# An antibody Fv against a bleomycin resistance protein

The binder covers a patch of helix, strand and loop on a bleomycin resistance protein from Alphaproteobacteria. The patch combines a stretch bearing two prolines and a tryptophan with nearby hydrophobic and charged side chains. All structures and binding outcomes here are computed predictions, and none is measured.

Target sequence: MPDDVEPEAVAARLTAAHPQLFTTDMTRSCTFFTQQLGFSIGFLHGDPPFYGQVTRDGICLNLRHVDAMPFTGNIRETDHLLSAYVVVSDVEALYAECRARGAGLHQPLTTQPWDTRDFVVRDPDGNLILFASG

Starting Fv: VH: EVQLVESGGDLVKPGGSLKLSCAASGFTFSGFMMSWVRQTPDKRLEWVATIISNGNRTYYPDSVKGRFTISRDNAKNTLYLQMSSLKSEDSAMYYCARSAGTTVPALAYWGQGTLVTVSA VL: DIVMTQSPSSLTVTAGEKVTMSCTSSQSLTLSKYVVSNLTWYQQKPGQPPKVLIYWVSTRHSGVPDRFTGSGSGTDFTLTISSVQAEDLAVYYCQNGDSNSNTFGGGTKLELK

Structure prediction before any mutation:
Amino acid sequence: MPDDVEPEAVAARLTAAHPQLFTTDMTRSCTFFTQQLGFSIGFLHGDPPFYGQVTRDGICLNLRHVDAMPFTGNIRETDHLLSAYVVVSDVEALYAECRARGAGLHQPLTTQPWDTRDFVVRDPDGNLILFASG
Amino acid sequence: EVQLVESGGDLVKPGGSLKLSCAASGFTFSGFMMSWVRQTPDKRLEWVATIISNGNRTYYPDSVKGRFTISRDNAKNTLYLQMSSLKSEDSAMYYCARSAGTTVPALAYWGQGTLVTVSA
Amino acid sequence: DIVMTQSPSSLTVTAGEKVTMSCTSSQSLTLSKYVVSNLTWYQQKPGQPPKVLIYWVSTRHSGVPDRFTGSGSGTDFTLTISSVQAEDLAVYYCQNGDSNSNTFGGGTKLELK
């Protein structure tokens, strides 16, 4: 007699998310992430490149070329709008490295009311990237 | 444009209760830490309460702890301050204030205030 | 609680002069080499609520004129107005902005001759 065997359910798991940052100048953006934040180029697509990825320690940020930034005025600066939130094993060490590399800061390293420490860098396109203790 | 409008200030007797409201508009209310700050008649500023964006943590100075409760209704874009066991030293202009950014705790935007007077 | 003490309590100056006012904390607000304290300066003009000028000791809020400069570390912090304008008539407050102590100084009143 055949037994009806239901297949075991397989739950999908999210395994990564890659924030997509806009840039008007792919070369300038790649230079910033590699030289001032210590990332490496993961890939570049197009000739000239219009899409790419920078990576560090398994963290990926995608770069998308645009002719003009799709933001009104200076809203990212005035409202502190983040493009990415990156959790870091040693945020003080990363802060010291970014300072030594000359990265532009939007927010210095500080302790938040919820007891994390974080800082925010500004890339050449006005994207704000927060790095925080885990 | 960020707007904060406080209401509910009144004349109350010592030992009484009062609930203040702050209606928020012009920004995504649920994304920001909110505070109440009061200004006493001698113009000193005193922090009264803070609530984080999702409402899960609240902070108070000892002077009001146990007597005041800050809360928020993110669906209604409204901040509240429930005050009880009021004392004469609680008489002040009460301001609702919003942090400068989601991770920037400085109080960048303030309402016009609502007056609370505690008098026998 | 950390007590914030401001001096002087009032100043009277002529427009165009440089003004310096002081904020002193009862405990050091500089806890490590890299961590910047949440030391904030507010301006309150007559009949208005306070508005923020500077946070994290020296970072100007968007739209604040560059004549306003914050500095300091440890227990001693300074707000400087490089060339006072008529619209700068106000009371200036400092605040320690950590989650356990959000205390304000008593204010410095700036008056113009």
């Amino acid at each position: 007699m055949p037994d009806d065997v239901e297949p075991e359910a397989v739950a999908a798991r999210l395994t990564a998310a890659h924030p997509q940052l806009f840039t008007t100048d792919m070369t300038r953006s790649c230079t910033f992430f590699t030289q001032q934040l210590g990332f490496s180029i993961g890939f570049l697509h197009g000739d000239p490149p219009f899409y790419g990825q920078v990576t560090r320690d398994g963290i990926c940020l995608n770069l998308r070329h645009v002719d003009a930034m799709p933001f009104t005025g200076n809203i990212r600066e005035t409202d502190h709008l983040l493009s990415a939130y990156v959790v870091v094993s040693d945020v003080e060490a990363l802060y010291a490295e970014c300072r030594a590399r000359g990265a532009g800061l939007h927010q210095p390293l500080t302790t938040q009311p919820w007891d994390t420490r974080d800082f925010v860098v500004r890339d050449p396109d006005g994207n704000l990237i927060l790095f925080a203790s885990g | 444009e960020v707007q904060l409008v406080e209401s509910g200030g009144d004349l109350v007797k010592p030992g009484g209760s009062l609930k203040l409201s702050c209606a928020a508009s012009g920004f995504t209310f649920s994304g920001f830490m909110m505070s109440w700050v009061r200004q006493t008649p001698d113009k000193r500023l005193e922090w009264v309460a803070t609530i984080i964006s999702n409402g899960n943590r609240t902070y108070y100075p000892d002077s009001v702890k146990g007597r005041f409760t800050i809360s928020r209704d993110n669906a209604k874009n409204t901040l509240y301050l429930q005050m009880s066991s009021l004392k004469s030293e609680d008489s002040a202009m009460y301001y609702c204030a919003r942090s400068a950014g989601t991770t920037v705790p400085a109080l960048a935007y303030w309402g016009q205030g609502t007056l609370v007077t505690v008098s026998a | 609680d950390i007590v914030m003490t401001q001096s002087p309590s009032s100043l009277t100056v002529t427009a165009g002069e440089k003004v310096t006012m002081s904020c002193t904390s009862s405990q050091s607000l500089t806890l490590s080499k890299y961590v910047v304290s949440n030391l904030t300066w507010y301006q309150q003009k007559p009949g208005q609520p306070p508005k923020v000028l500077i946070y994290w000791v020296s970072t100007r809020h968007s739209g604040v004129p560059d004549r306003f400069t914050g500095s300091g570390s440890g227990t001693d912090f300074t707000l400087t107005i490089s060339s006072v304008q008529a619209e700068d008539l106000a009371v200036y407050y400092c605040q320690n902005g950590d989650s356990n102590s959000n205390t304000f100084g008593g204010g410095t009143k700036l008056e113009l001759k």

Numbering is sequential along each chain. Binder residues are marked heavy or light, and unmarked residues belong to the target.

At the start, light CDR-L1 lies along P108 to T110 and reaches the helix at Y95 and A96. CDR-L2 and its neighbouring framework meet T78, H80, Q107, P108 and T110, while the heavy chain touches H80, Q112, P113 and L130. Each trial alters the parent, meaning the best design so far.

## CDR-L1 and the CDR-L2 region

Trial 1. Would light V35P + light W56F tighten or loosen the grip on the target?

Prediction: Loosen it greatly. In the parent, light V35 rests against L109, T110 and R117, and light W56 covers Q107, P108 and T110. The variant cannot be placed reliably on the target. Proline may distort the backbone beside light V36, which hydrogen bonds to L109, and phenylalanine offers less surface than tryptophan. Either could be responsible.

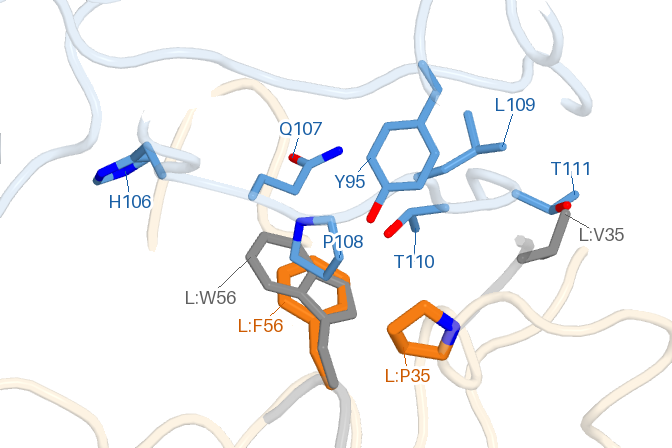
Light W56F and light V35P beside Y95 and H106 to T111, with old side chains gray, new ones orange and target residues blue. These views use one predicted model apiece and draw its polar contacts as dashes; the text counts only contacts that most of the models share.

Trial 2. How does light S32G + light V35I bind compared with the parent?

Prediction: Far more weakly. Light S32 only grazes E92 in the parent, whereas light V35 sits among three target residues. No dependable complex emerges, so the new contacts are unknown. Glycine might make CDR-L1 too flexible, or isoleucine's extra carbon might crowd the site.

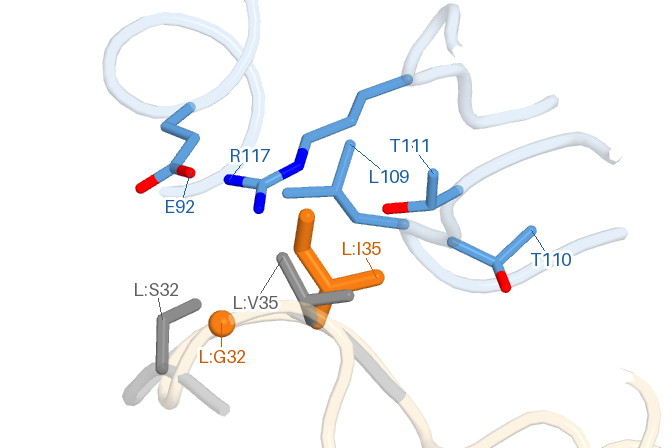
Light V35I and light S32G, laid onto the parent's pose, near E92, L109 to T111 and R117.

Trial 3. A quick check on light V35E + light Y55T: gain, loss, or wash?

Prediction: A large loss. Glutamate could in principle pair with R117, but the variant has no trustworthy pose to show this. Threonine is probably too short to replace the hydrogen bond from light Y55, a framework residue, to H80. The two effects cannot be separated.

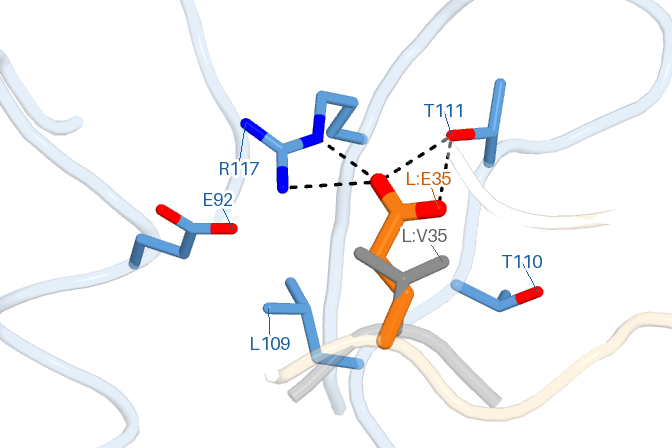
Light V35E with E92, L109 to T111 and R117.

Trial 4. If light Y34W + light Y55H were made, would the binder lose grip?

Prediction: Yes, its grip would loosen. The parent lays light Y34 against Y95 and A96 and bonds light Y55 to H80, while the variant's placement is uncertain. Both replacements remain aromatic, but their different sizes and polarities may fit these surfaces less well. The starting design remains the parent.

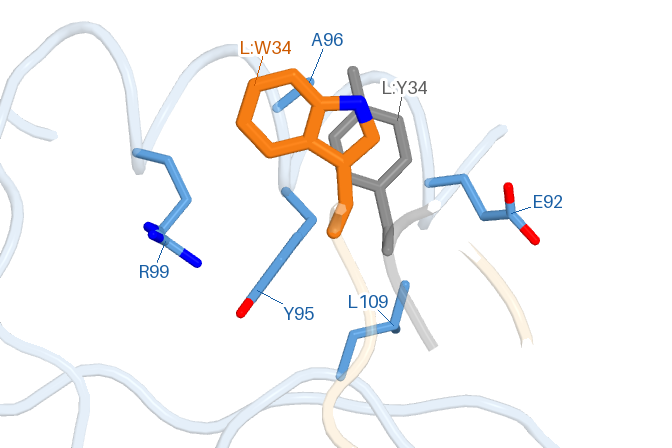
Light Y34W, laid onto the parent's pose, near E92, Y95, A96, R99 and L109.

## CDR-H3 and the light-chain loops

Trial 5. Does heavy T103F + light G97L weaken or strengthen the association?

Prediction: It strengthens it. Heavy F103 in CDR-H3 keeps threonine's backbone hydrogen bond to Q112 and its contact with L130, and adds L82, Y85 and W114. In CDR-L3, light L97 leans on P113, where glycine has no lasting contact.

Elsewhere, heavy M33 moves from P113 to W114, heavy F32 meets D79, and heavy R98 forms a salt bridge with D79. Burying more hydrophobic surface plausibly explains the gain, although neither substitution can take sole credit. Both are carried forward.

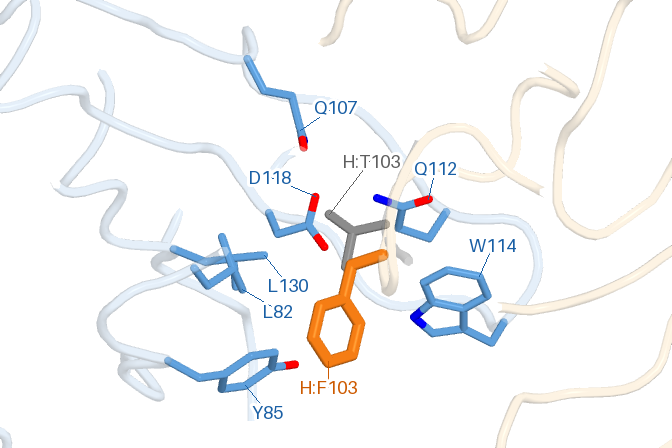
Heavy T103F among L82, Y85, Q112, W114 and L130.

Trial 6. How does light Y34W + light W56Q look for binding?

Prediction: Poor, with binding deteriorating sharply. The pair replaces the ring against Y95 and A96 and the ring over Q107, P108 and T110, and no reliable pose results. Glutamine gives up a broad, flat surface, and tryptophan may be too bulky beside the helix. As in trial 4, however, light Y34W has a companion that could be at fault.

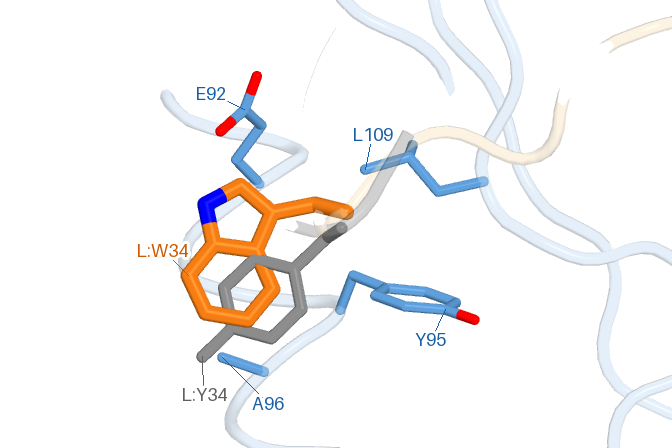
Light Y34W, laid onto the parent's pose, beside E92, Y95, A96 and L109.

Trial 7. Would heavy A100T tighten or loosen the grip?

Prediction: Loosen it. Alanine and threonine alike only brush T78, D79 and H80, so the local contacts do not explain the result. Farther away, light S62 loses its hydrogen bond and packing with T78, and light S99 shifts from P113 to D115. The branched side chain may nudge how the Fv sits.

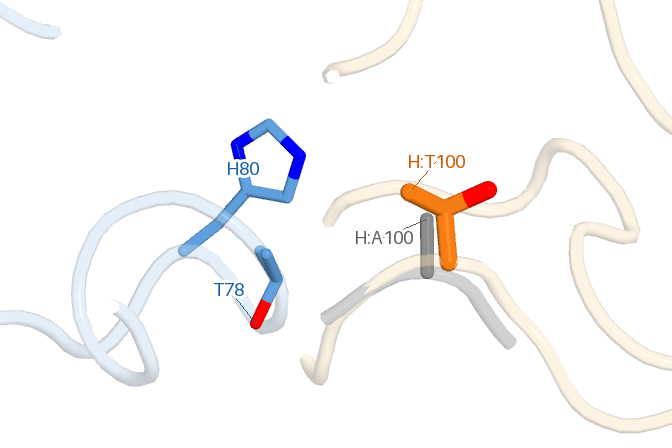
Heavy A100T beside T78 and H80.

Trial 8. How does heavy T102R bind relative to the parent?

Prediction: Much more weakly. Heavy T102 scarcely reaches D79, and the arginine variant finds no convincing placement. So slight a contact cannot explain so large a loss. A long, positive side chain may disturb CDR-H3 next to heavy F103. The trial 5 design remains the parent.

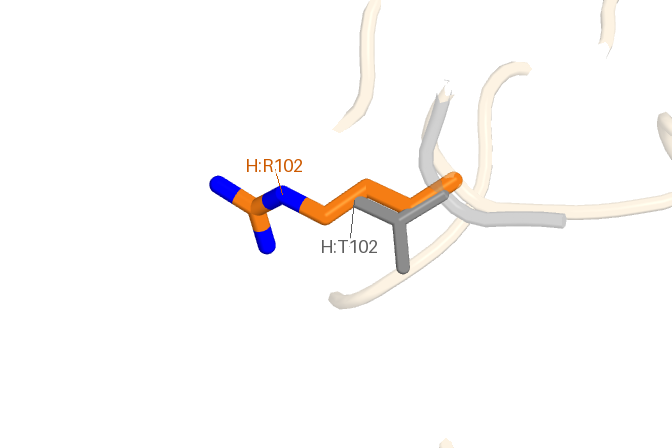
Heavy T102R, with no target residue near enough to be drawn.

Trial 9. Is light V35D a gain, a loss, or a wash?

Prediction: A gain. Aspartate keeps valine's contact with L109, gives up T110, hydrogen bonds to T111 and turns the packing against R117 into a salt bridge. Around it, light L31 meets T111, light S32 bonds to R117, and light N38 bonds to the T111 backbone, although light S62 loses its bond to T78. This partly polar site appears to reward a side chain able to hydrogen bond. The substitution is kept.

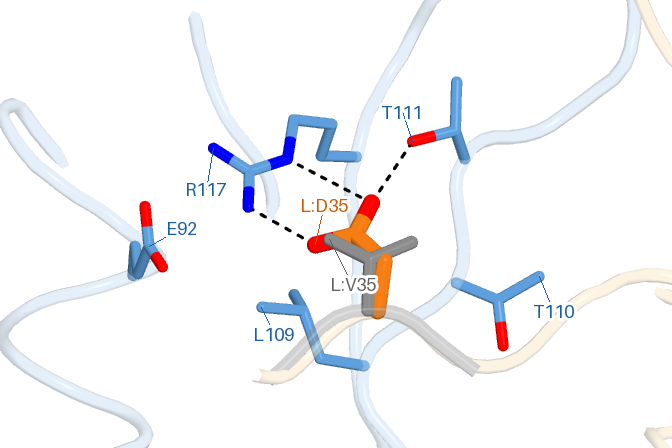
Light V35D with E92, L109 to T111 and R117.

Trial 10. Would a binder carrying heavy P105K + light Y34T lose grip?

Prediction: Yes, its grip would loosen greatly. In the parent, heavy P105 sits against P113, and light Y34 spans E92, Y95 and A96. The variant has no credible pose. Lysine removes a ring that probably stiffens CDR-H3, and threonine is unlikely to cover as much helix as tyrosine. Either may matter, and neither is kept.

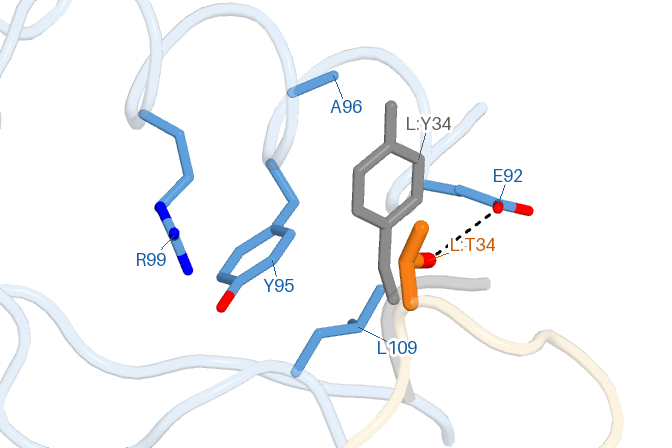
Light Y34T near E92, Y95, A96, R99 and L109.

## Around P113, H80 and T111

Trial 11. Does light N102R weaken or strengthen the association?

Prediction: It strengthens it. The CDR-L3 asparagine makes no persistent contact, whereas arginine reaches P113, which light L97 and light S99 now release. Heavy P105 gains W114, light S32 bonds to E92, and light N38 trades its bond to the T111 backbone for one from its own backbone to T110. No salt bridge appears, so arginine's reach may matter more than its charge. This variant becomes the parent.

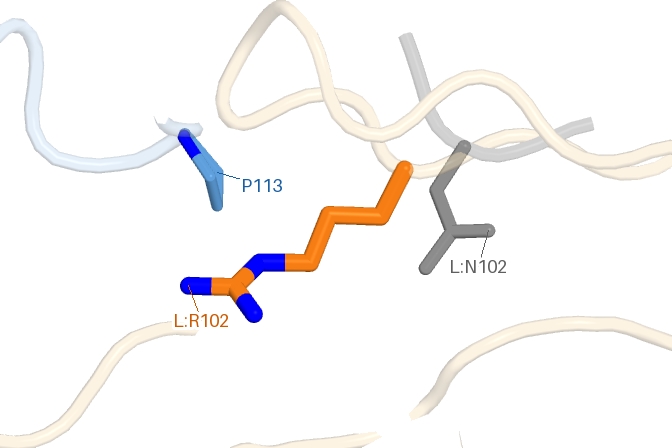
Light N102R beside P113.

Trial 12. How does light Y55F look for binding?

Prediction: Unremarkable, with binding about unchanged. Removing the hydroxyl removes the hydrogen bond to H80, but the ring still lies against that histidine. The ring therefore seems to be the useful part. That fits the losses with threonine and histidine here, though each comes with a second substitution. The parent retains tyrosine.

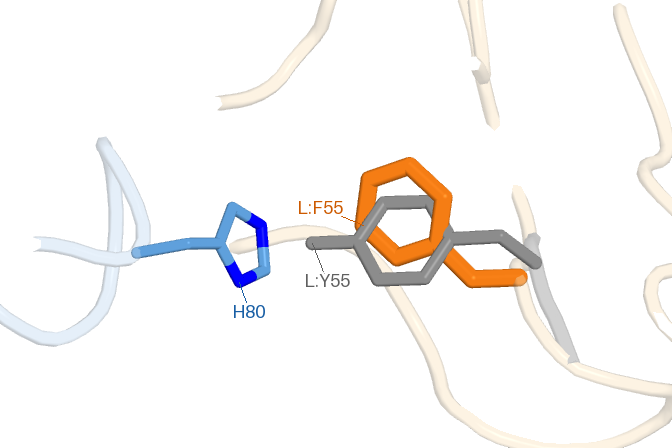
Light Y55F beside H80.

Trial 13. Would heavy T102D + light D98N tighten or loosen the grip?

Prediction: Tighten it. Light D98 only skims T110 to P113, while light N98 hydrogen bonds to the T111 backbone, perhaps because its amide can donate a hydrogen bond where a carboxylate cannot. Light N38 also settles against T110. Heavy position 102 has no stable contact before or after, but an effect through charge or loop shape remains possible. Both substitutions are carried forward.

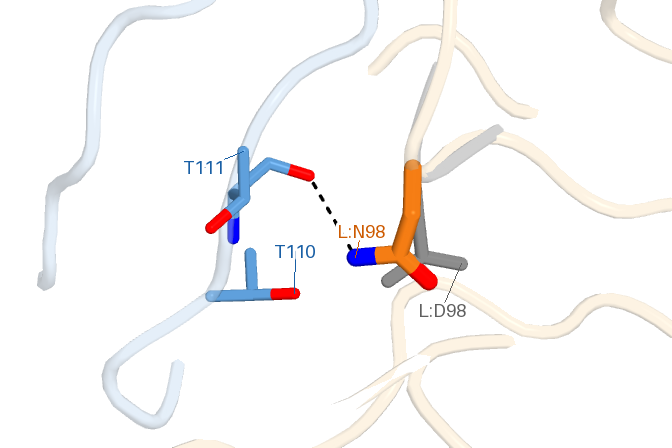
Light D98N with T110 and T111.

Trial 14. How does light D35Q bind compared with the parent?

Prediction: About as the parent does. Glutamine keeps the L109 contact and exchanges the R117 salt bridge for a hydrogen bond to T111, which aspartate no longer makes in this parent. Heavy D102 gains contacts along H80 to L82, while heavy F103 loses Y85, light W56 loses H80, and light N38 stops packing against T110. These changes may offset one another, and a negative charge at light position 35 seems dispensable. Aspartate stays.

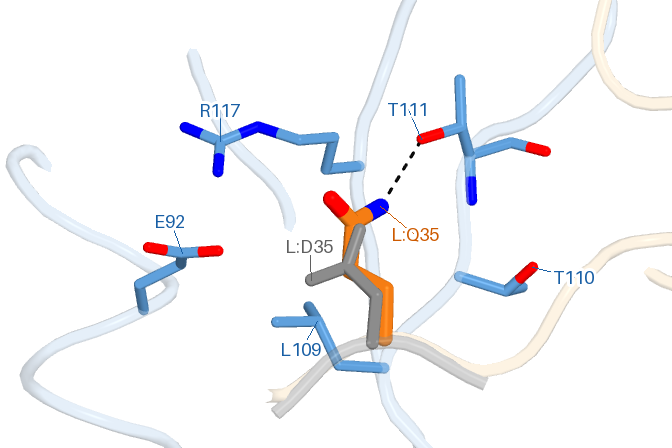
Light D35Q with E92, L109 to T111 and R117.

## The whole interface

The best design comes from trial 13 and carries heavy T102D + heavy T103F + light V35D + light G97L + light D98N + light N102R. It is predicted to bind far better than the starting Fv, with a confidently modelled interface.

Final Fv: VH: EVQLVESGGDLVKPGGSLKLSCAASGFTFSGFMMSWVRQTPDKRLEWVATIISNGNRTYYPDSVKGRFTISRDNAKNTLYLQMSSLKSEDSAMYYCARSAGDFVPALAYWGQGTLVTVSA VL: DIVMTQSPSSLTVTAGEKVTMSCTSSQSLTLSKYDVSNLTWYQQKPGQPPKVLIYWVSTRHSGVPDRFTGSGSGTDFTLTISSVQAEDLAVYYCQNLNSNSRTFGGGTKLELK

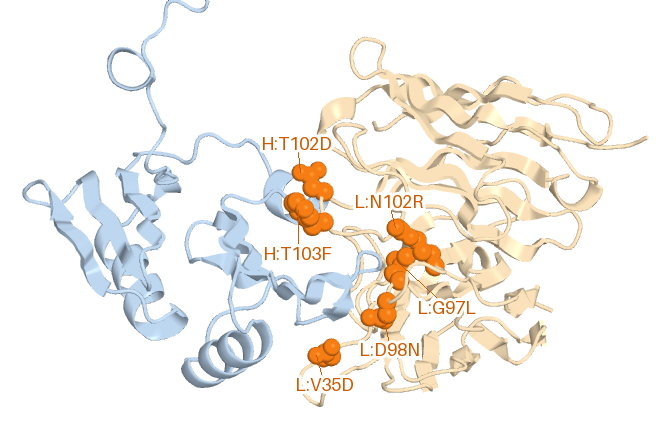
The whole final complex, with the target pale blue, the binder pale orange and side chains that differ from the start as orange spheres.

What does this target want from a binder?

On the heavy side, the predictions favor an aromatic ring at heavy 103 against L82, Y85 and L130, although it is tested only alongside light L97. Heavy M33, heavy Y59 and heavy P105 gather around W114, and heavy R98 pairs with D79.

On the light side, they favor a polar residue at light 35 that touches L109 while bonding to R117 or T111, next to the backbone bonds of light V36. Aspartate and glutamine serve about equally. They also favor arginine's reach to P113 from light 102 and, together with heavy D102, an amide at light 98 facing T111.

The predictions argue against threonine at heavy 100 and arginine at heavy 102, even though both positions hardly touch the target. Tyrosine or phenylalanine suits light 55, against H80. Light Y34, light W56 and heavy P105 are safest left alone, since every paired substitution that replaces one of them lowers predicted binding.